Client: The target is the bacterial chaperone protein DnaJ: MFKNGTSKTTQIGYVNRNNQKNHGTRGIVGNDHNQVSYKLECMMADCGEVYGSNGTDVFQRKCPTCQGGKPGIGF

The starting nanobody, numbered sequentially along its chain, is: QLQLVESGGGLVQAGGSLRLSCTASGSSGLMGWFRQGPGKEREFVAVIFLSGGRTYYVDSVKGRFTISRDNAKNTLYLQMNSLKSEDTAVYYCAALEIVGGRRNRYWGKGTRVTVSS

The predicted pose of the binder on its target:
């Protein structure tokens, strides 16, 4: 079950400045200290990549498929 | 099934230029270039969207590489200027197709670029 985080950017439904939508977390540990991984979906037309991101990255996260973002992590 | 054929790779001196081409068997809303250098994982280089022509580049090629497409010919280009030895890689054309809600990604076989110092 995916749940909200504690900040505005980690709420389910948040869409960042790069059109990446946050779907929440299952509490799986991210790859940064003290972070959990969030499920993101690229909302760019014709993309739709789904990938994991540390919560602190969500605000400026870029899609690894169509925006040159860093590789996604597990979620 | 979309097919992609790359061409234009070769041997070039540092500081030189090459233009890569990729001909697709059909239309795609999102096409791009990836590369795999010796001993490295495949990395994103550039992408271009059909609608609006928006582009994205990896930072290491900004200002040197230009992605473009000719929609009438279903052909994708990568103009590579000011080439450096770290640009040596096999360059792969990629296309993303969404059909019936499914994301299908297609790759070409690659074209080799070698930049000598």

Consultant: All the structures and binding changes here are predictions, not measurements.

Client: In the first trial, does F49S+Y56H outperform the starting design?

Consultant: Yes, it is predicted to bind better and becomes the working design. The binder's Phe49 and Tyr56 both rest against target Met44 and Cys66; Ser49 only grazes target Asp46, while His56 keeps just target Gln67. Binder Arg54 takes over the vacated contacts and forms a salt bridge with Asp46, perhaps because the smaller side chains leave it room.

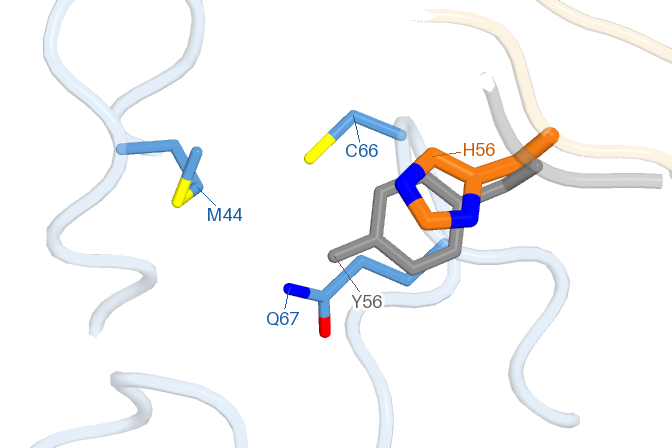
Y56H beside target Met44, Cys66 and Gln67, with the old side chain gray, the new one orange and target residues blue. Each close-up shows one of several predicted models, with close polar atoms joined by dashes; a bond that most other predictions lack is treated as absent in the text.

Client: Does L50W+G52N make the binder stickier?

Consultant: No, it is modelled as less sticky and is dropped. Neither position had a steady contact. Binder Trp50 now makes a backbone hydrogen bond to target Asp46, and Asn52 brushes target Ala45. However, binder Arg54 loses its salt bridge and its contact with target Cys66, which may outweigh those gains.

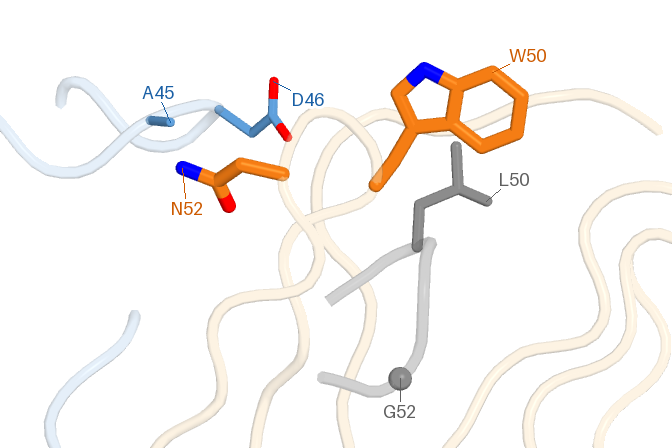
L50W+G52N near target Ala45 and Asp46.

Client: Does L96I+V99T+R105K weaken the interaction?

Consultant: No, the predicted interaction tightens, and all three replacements carry forward. Binder Ile96 keeps leucine's contact with target Cys47 and adds Thr65, so its branching may fit better. Binder Lys105 preserves arginine's salt bridge to target Glu49 and hydrogen bond to Thr65, while position 99 has no steady contact either way. No single replacement can take the credit.

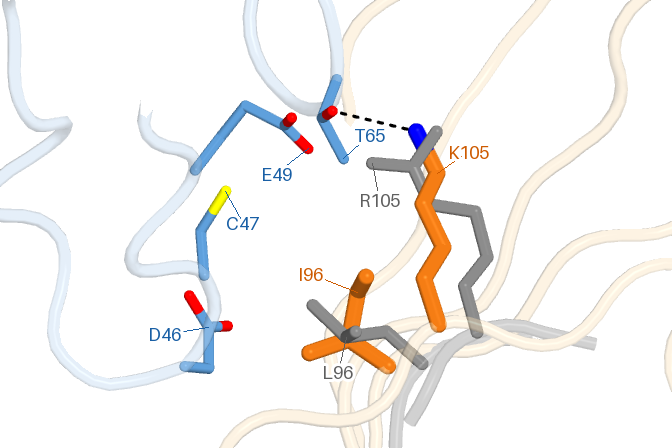
R105K and L96I with target Asp46, Cys47, Glu49 and Thr65.

Client: Does G29S+R54M retain, exceed or fall short of the working design's binding?

Consultant: It falls short in the prediction. Binder Ser29 gains a hydrogen bond to the backbone of target Asp46, where glycine had no steady contact. But binder Met54 only skims target Met44 and Ala45, giving up arginine's packing and salt bridge, a plausible cost.

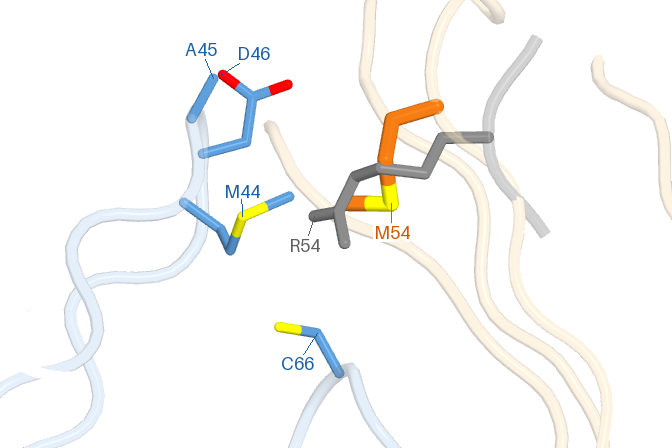
R54M with target Met44, Ala45, Asp46 and Cys66.

Client: Would you rate G29S+H56L positive, negative or null for affinity?

Consultant: Negative, most likely, as computed. Binder Ser29 meets target Asp46, and Leu56 lies against target Asn18 and Gln67, but leucine cannot reproduce histidine's hydrogen bond to the Gln67 backbone. The binder shifts, its Phe44 trading target Thr65 and Gly68 for Gln67. Neither replacement is kept.

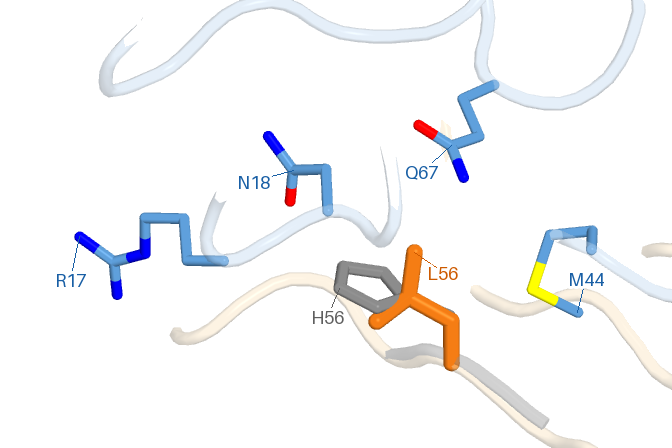
H56L near target Asn18, Met44 and Gln67, with the old binder laid onto the new pose.

Client: What is your verdict on S28I+L50W+R54M?

Consultant: Unfavourable; predicted binding goes down. Binder position 28 still has no steady contact, and Trp50 adds a backbone hydrogen bond to target Asp46. Binder Met54 sits against target Met44 and Ala45 but has no charge to pair with Asp46. Binder His56 also loses its hydrogen bond, so lost polar contacts may be responsible.

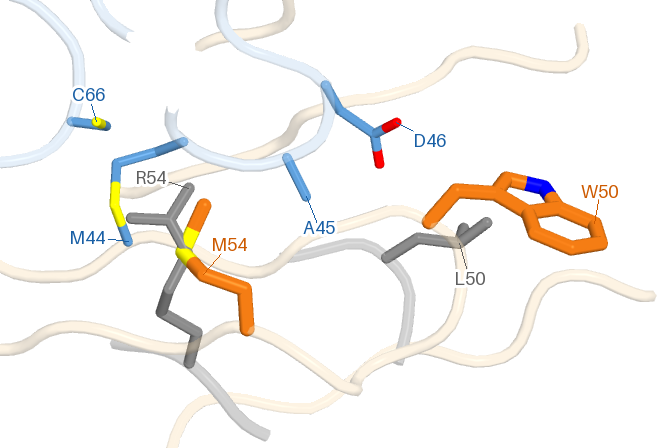
R54M and L50W beside target Met44, Ala45, Asp46 and Cys66.

Client: Is it correct that H56L+R103K outperforms the working design?

Consultant: No, it is predicted to underperform. Binder Lys103 keeps the salt bridge to target Glu49 but lacks arginine's hydrogen bond to the Cys47 backbone. Binder Leu56 again gains target Asn18 and gives up the bond to Gln67 as the pose shifts. Keeping a charge does not necessarily keep a side chain's other interactions.

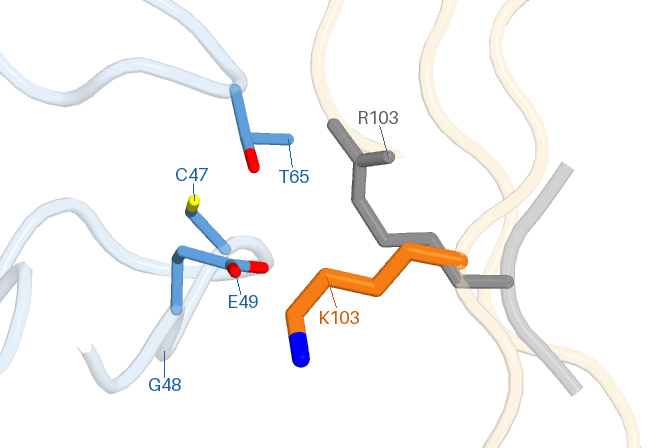
R103K with target Cys47, Gly48, Glu49 and Thr65, the old binder superimposed on the new pose.

Client: Does S49A+R54K+I96M make the binder stickier?

Consultant: No, it is expected to be far less sticky, so the working design stands. The replacements alter binder Arg54, which paired with target Asp46, Ser49, which grazed it, and Ile96, which touched target Cys47 and Thr65. No reliable bound arrangement emerges, so the contacts cannot explain the drop.

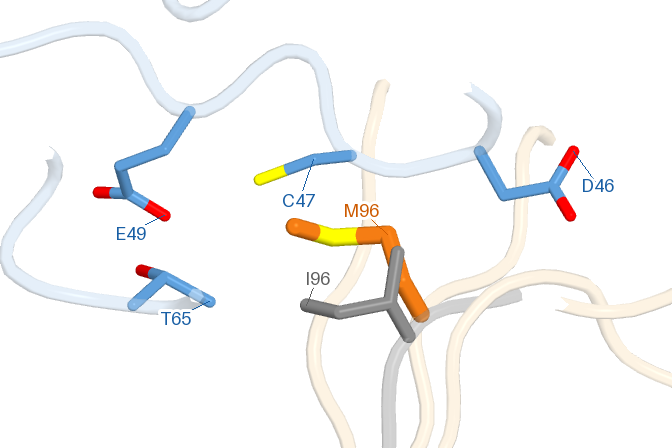
I96M with target Asp46, Cys47, Glu49 and Thr65.

Client: Does G52N+R54M+H56L weaken the interaction?

Consultant: No, the modelled interaction tightens, and this becomes the working design. Binder Met54 and Leu56 both meet target Met44 in a shifted pose, with Leu56 also touching target Asn18 and Gln67. Binder Asn52 brushes target Ala45, whose backbone gains a hydrogen bond with binder Ser49. Each replacement appeared earlier in a losing combination. Together, they may bury Met44 well enough to repay the lost salt bridge and hydrogen bond of binder Arg54 and His56.

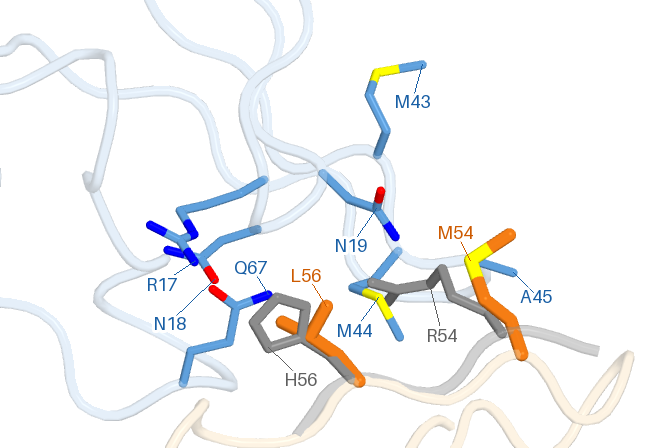
H56L and R54M around target Asn18, Met44, Ala45 and Gln67, with the old binder laid onto the new pose.

Client: Does G29N+M54I+L56Y retain, exceed or fall short of that binding?

Consultant: It is predicted to fall far short. Binder Asn29, like glycine, hardly reaches target Asp46. Binder Tyr56 keeps leucine's partners and adds a hydrogen bond to target Asn18, yet Ile54 only grazes target Met44, and binder Leu30 loses target Cys66. The extra bond apparently cannot make up for poorer packing.

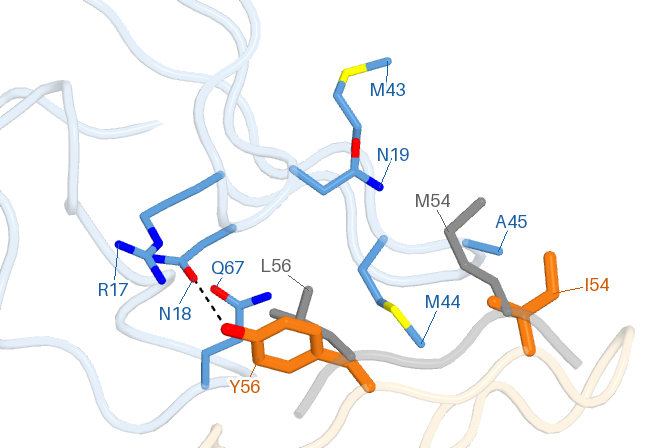
L56Y and M54I near target Asn18, Met44 and Gln67.

Client: How do you rate G29N+S49R+I98D for affinity?

Consultant: Strongly negative, by the prediction. The variant has no dependable pose, so any reason is conjecture. Arginine may be too bulky where binder Ser49 bonded to target Ala45, and aspartate puts a charge where binder Ile98 lay against target Cys47.

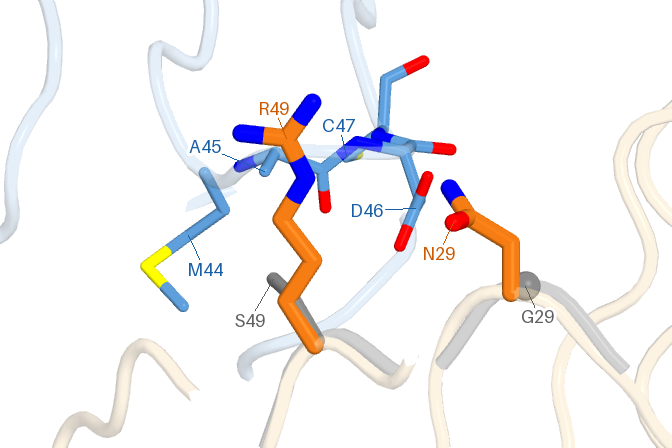
S49R and G29N by target Met44, Ala45, Asp46 and Cys47, with the variant laid onto the earlier design's pose.

Client: What verdict would you give G29N+L50W?

Consultant: Favourable; computed binding goes up, and both replacements join the working design. The contacts say little about why. Binder Asn29 skims target Asp46 as glycine did, and Trp50 keeps leucine's backbone hydrogen bond to that residue. The one gain is elsewhere, between binder Ile96 and target Thr65.

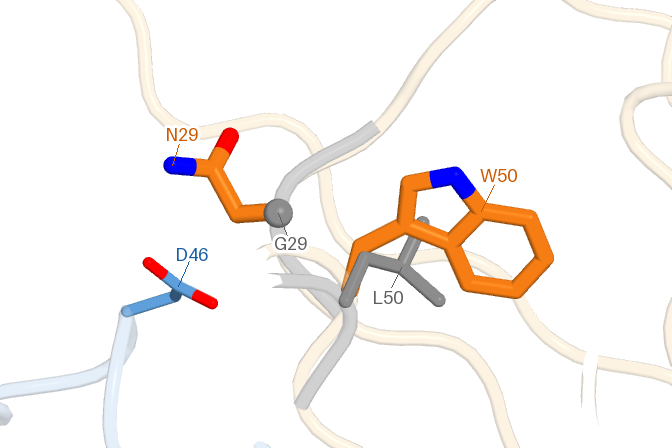
L50W and G29N beside target Asp46.

Client: Does L30D+L56P+I98Q outperform the working design?

Consultant: No, it is predicted to bind far worse. The binder adopts a different pose, with its Asp30 losing leucine's contacts to target Asp46, Cys47 and Cys66. Binder Pro56 meets target Gly13 and Lys21 instead of Asn18, Met44 and Gln67, and binder Gln98 leaves target Cys47 to graze Val50. Replacing three hydrophobic contact residues at once probably undoes the fit.

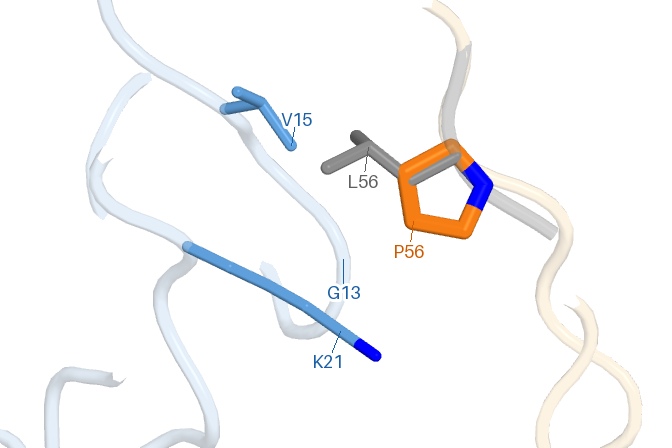
L56P with target Gly13, Val15 and Lys21, the old binder superimposed on the new pose.

Client: Does M54S+L56Y make the binder stickier?

Consultant: No, much less sticky in the prediction. Binder Tyr56 again adds a hydrogen bond to target Asn18, while the short Ser54 scarcely reaches target Met44. Methionine's length may matter, but both trials of L56Y also replace binder Met54, so the effects cannot be separated.

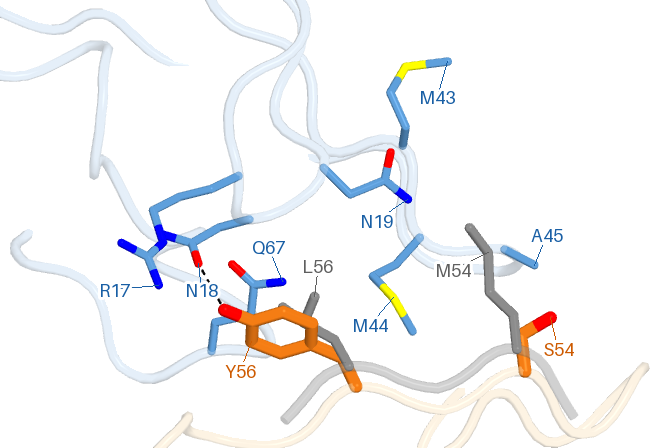
L56Y and M54S near target Asn18, Met44 and Gln67.

Client: Does R103T+K105T weaken the interaction?

Consultant: Yes, the modelled interaction weakens. Binder Arg103 paired with target Glu49 and bonded to the Cys47 backbone, while binder Lys105 bonded to the backbones of target Pro64 and Thr65. Both threonines merely brush Thr65, and presumably lack the reach and charge to substitute.

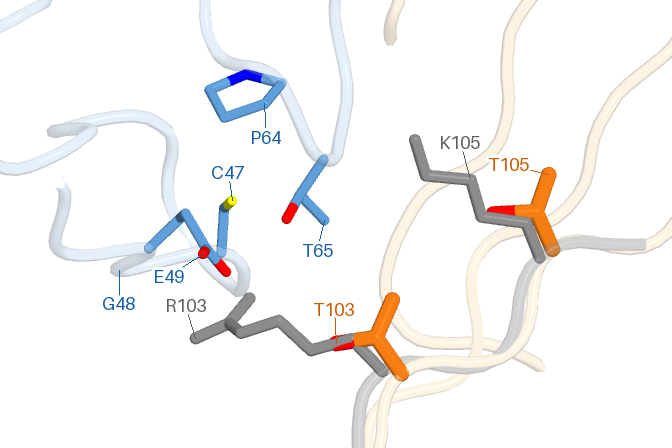
R103T+K105T with target Cys47, Glu49, Pro64 and Thr65.

Client: Does L30D+W50Y retain, exceed or fall short of the working design's binding?

Consultant: Its computed binding falls far short. Binder Tyr50 preserves the backbone hydrogen bond to target Asp46. Binder Asp30 loses leucine's packing against target Cys47 and Cys66 and brings a negative charge close to Asp46. Repulsion and lost packing are likely causes, though L30D is not tested alone.

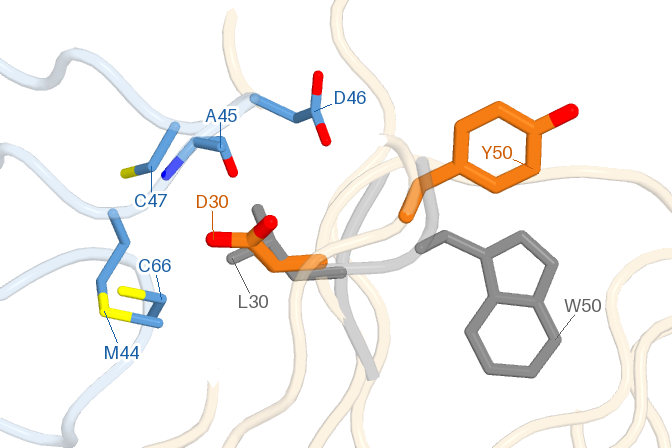
L30D+W50Y beside target Asp46, Cys47 and Cys66.

Client: Which design is best overall?

Consultant: The working design after G29N+L50W, which has a confidently modelled interface and is predicted to bind far better than the start. It carries G29N+F49S+L50W+G52N+R54M+Y56L+L96I+V99T+R105K.

Its sequence is: QLQLVESGGGLVQAGGSLRLSCTASGSSNLMGWFRQGPGKEREFVAVISWSNGMTLYVDSVKGRFTISRDNAKNTLYLQMNSLKSEDTAVYYCAAIEITGGRRNKYWGKGTRVTVSS

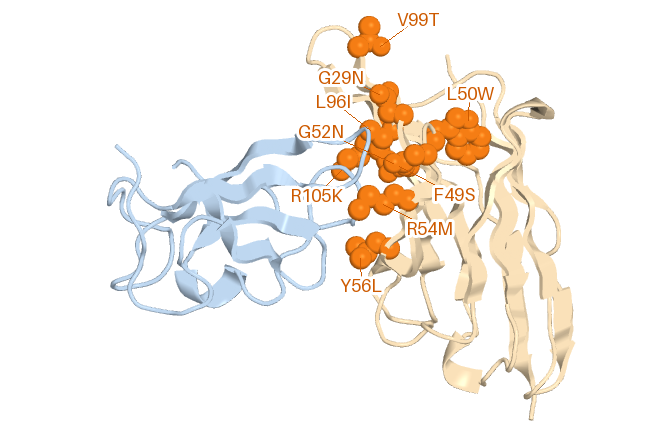
The whole final complex, with the target pale blue, the binder pale orange and side chains that differ from the start as orange spheres.

Client: What does this target want from a binder?

Consultant: The predictions favor hydrophobic packing supported by hydrogen bonds to the target's loops. Binder Leu30, Ile96 and Ile98 cover the patch around target Cys47 and Cys66. Binder Met54 and Leu56 share target Met44 and appear to work best as a pair, while the binder's aromatic Phe34 and Phe44 meet target Gln67.

For polar contacts, they favor a small binder Ser49 bonding to target Ala45, and the backbone of binder Trp50 and Ser51 bonding to target Asp46. Long, positive side chains suit binder positions 103 and 105, with Arg103 reaching target Glu49 and Lys105 the backbone of target Pro64 and Thr65. Binder Asp59 adds a salt bridge to target Arg17.

They disfavor combinations that put aspartate at binder position 30 or 98, arginine at 49, or threonine at both 103 and 105, or that pair a shorter residue at 54 with tyrosine at 56. Since every trial changes several residues, these preferences are best read in the context of their neighbors.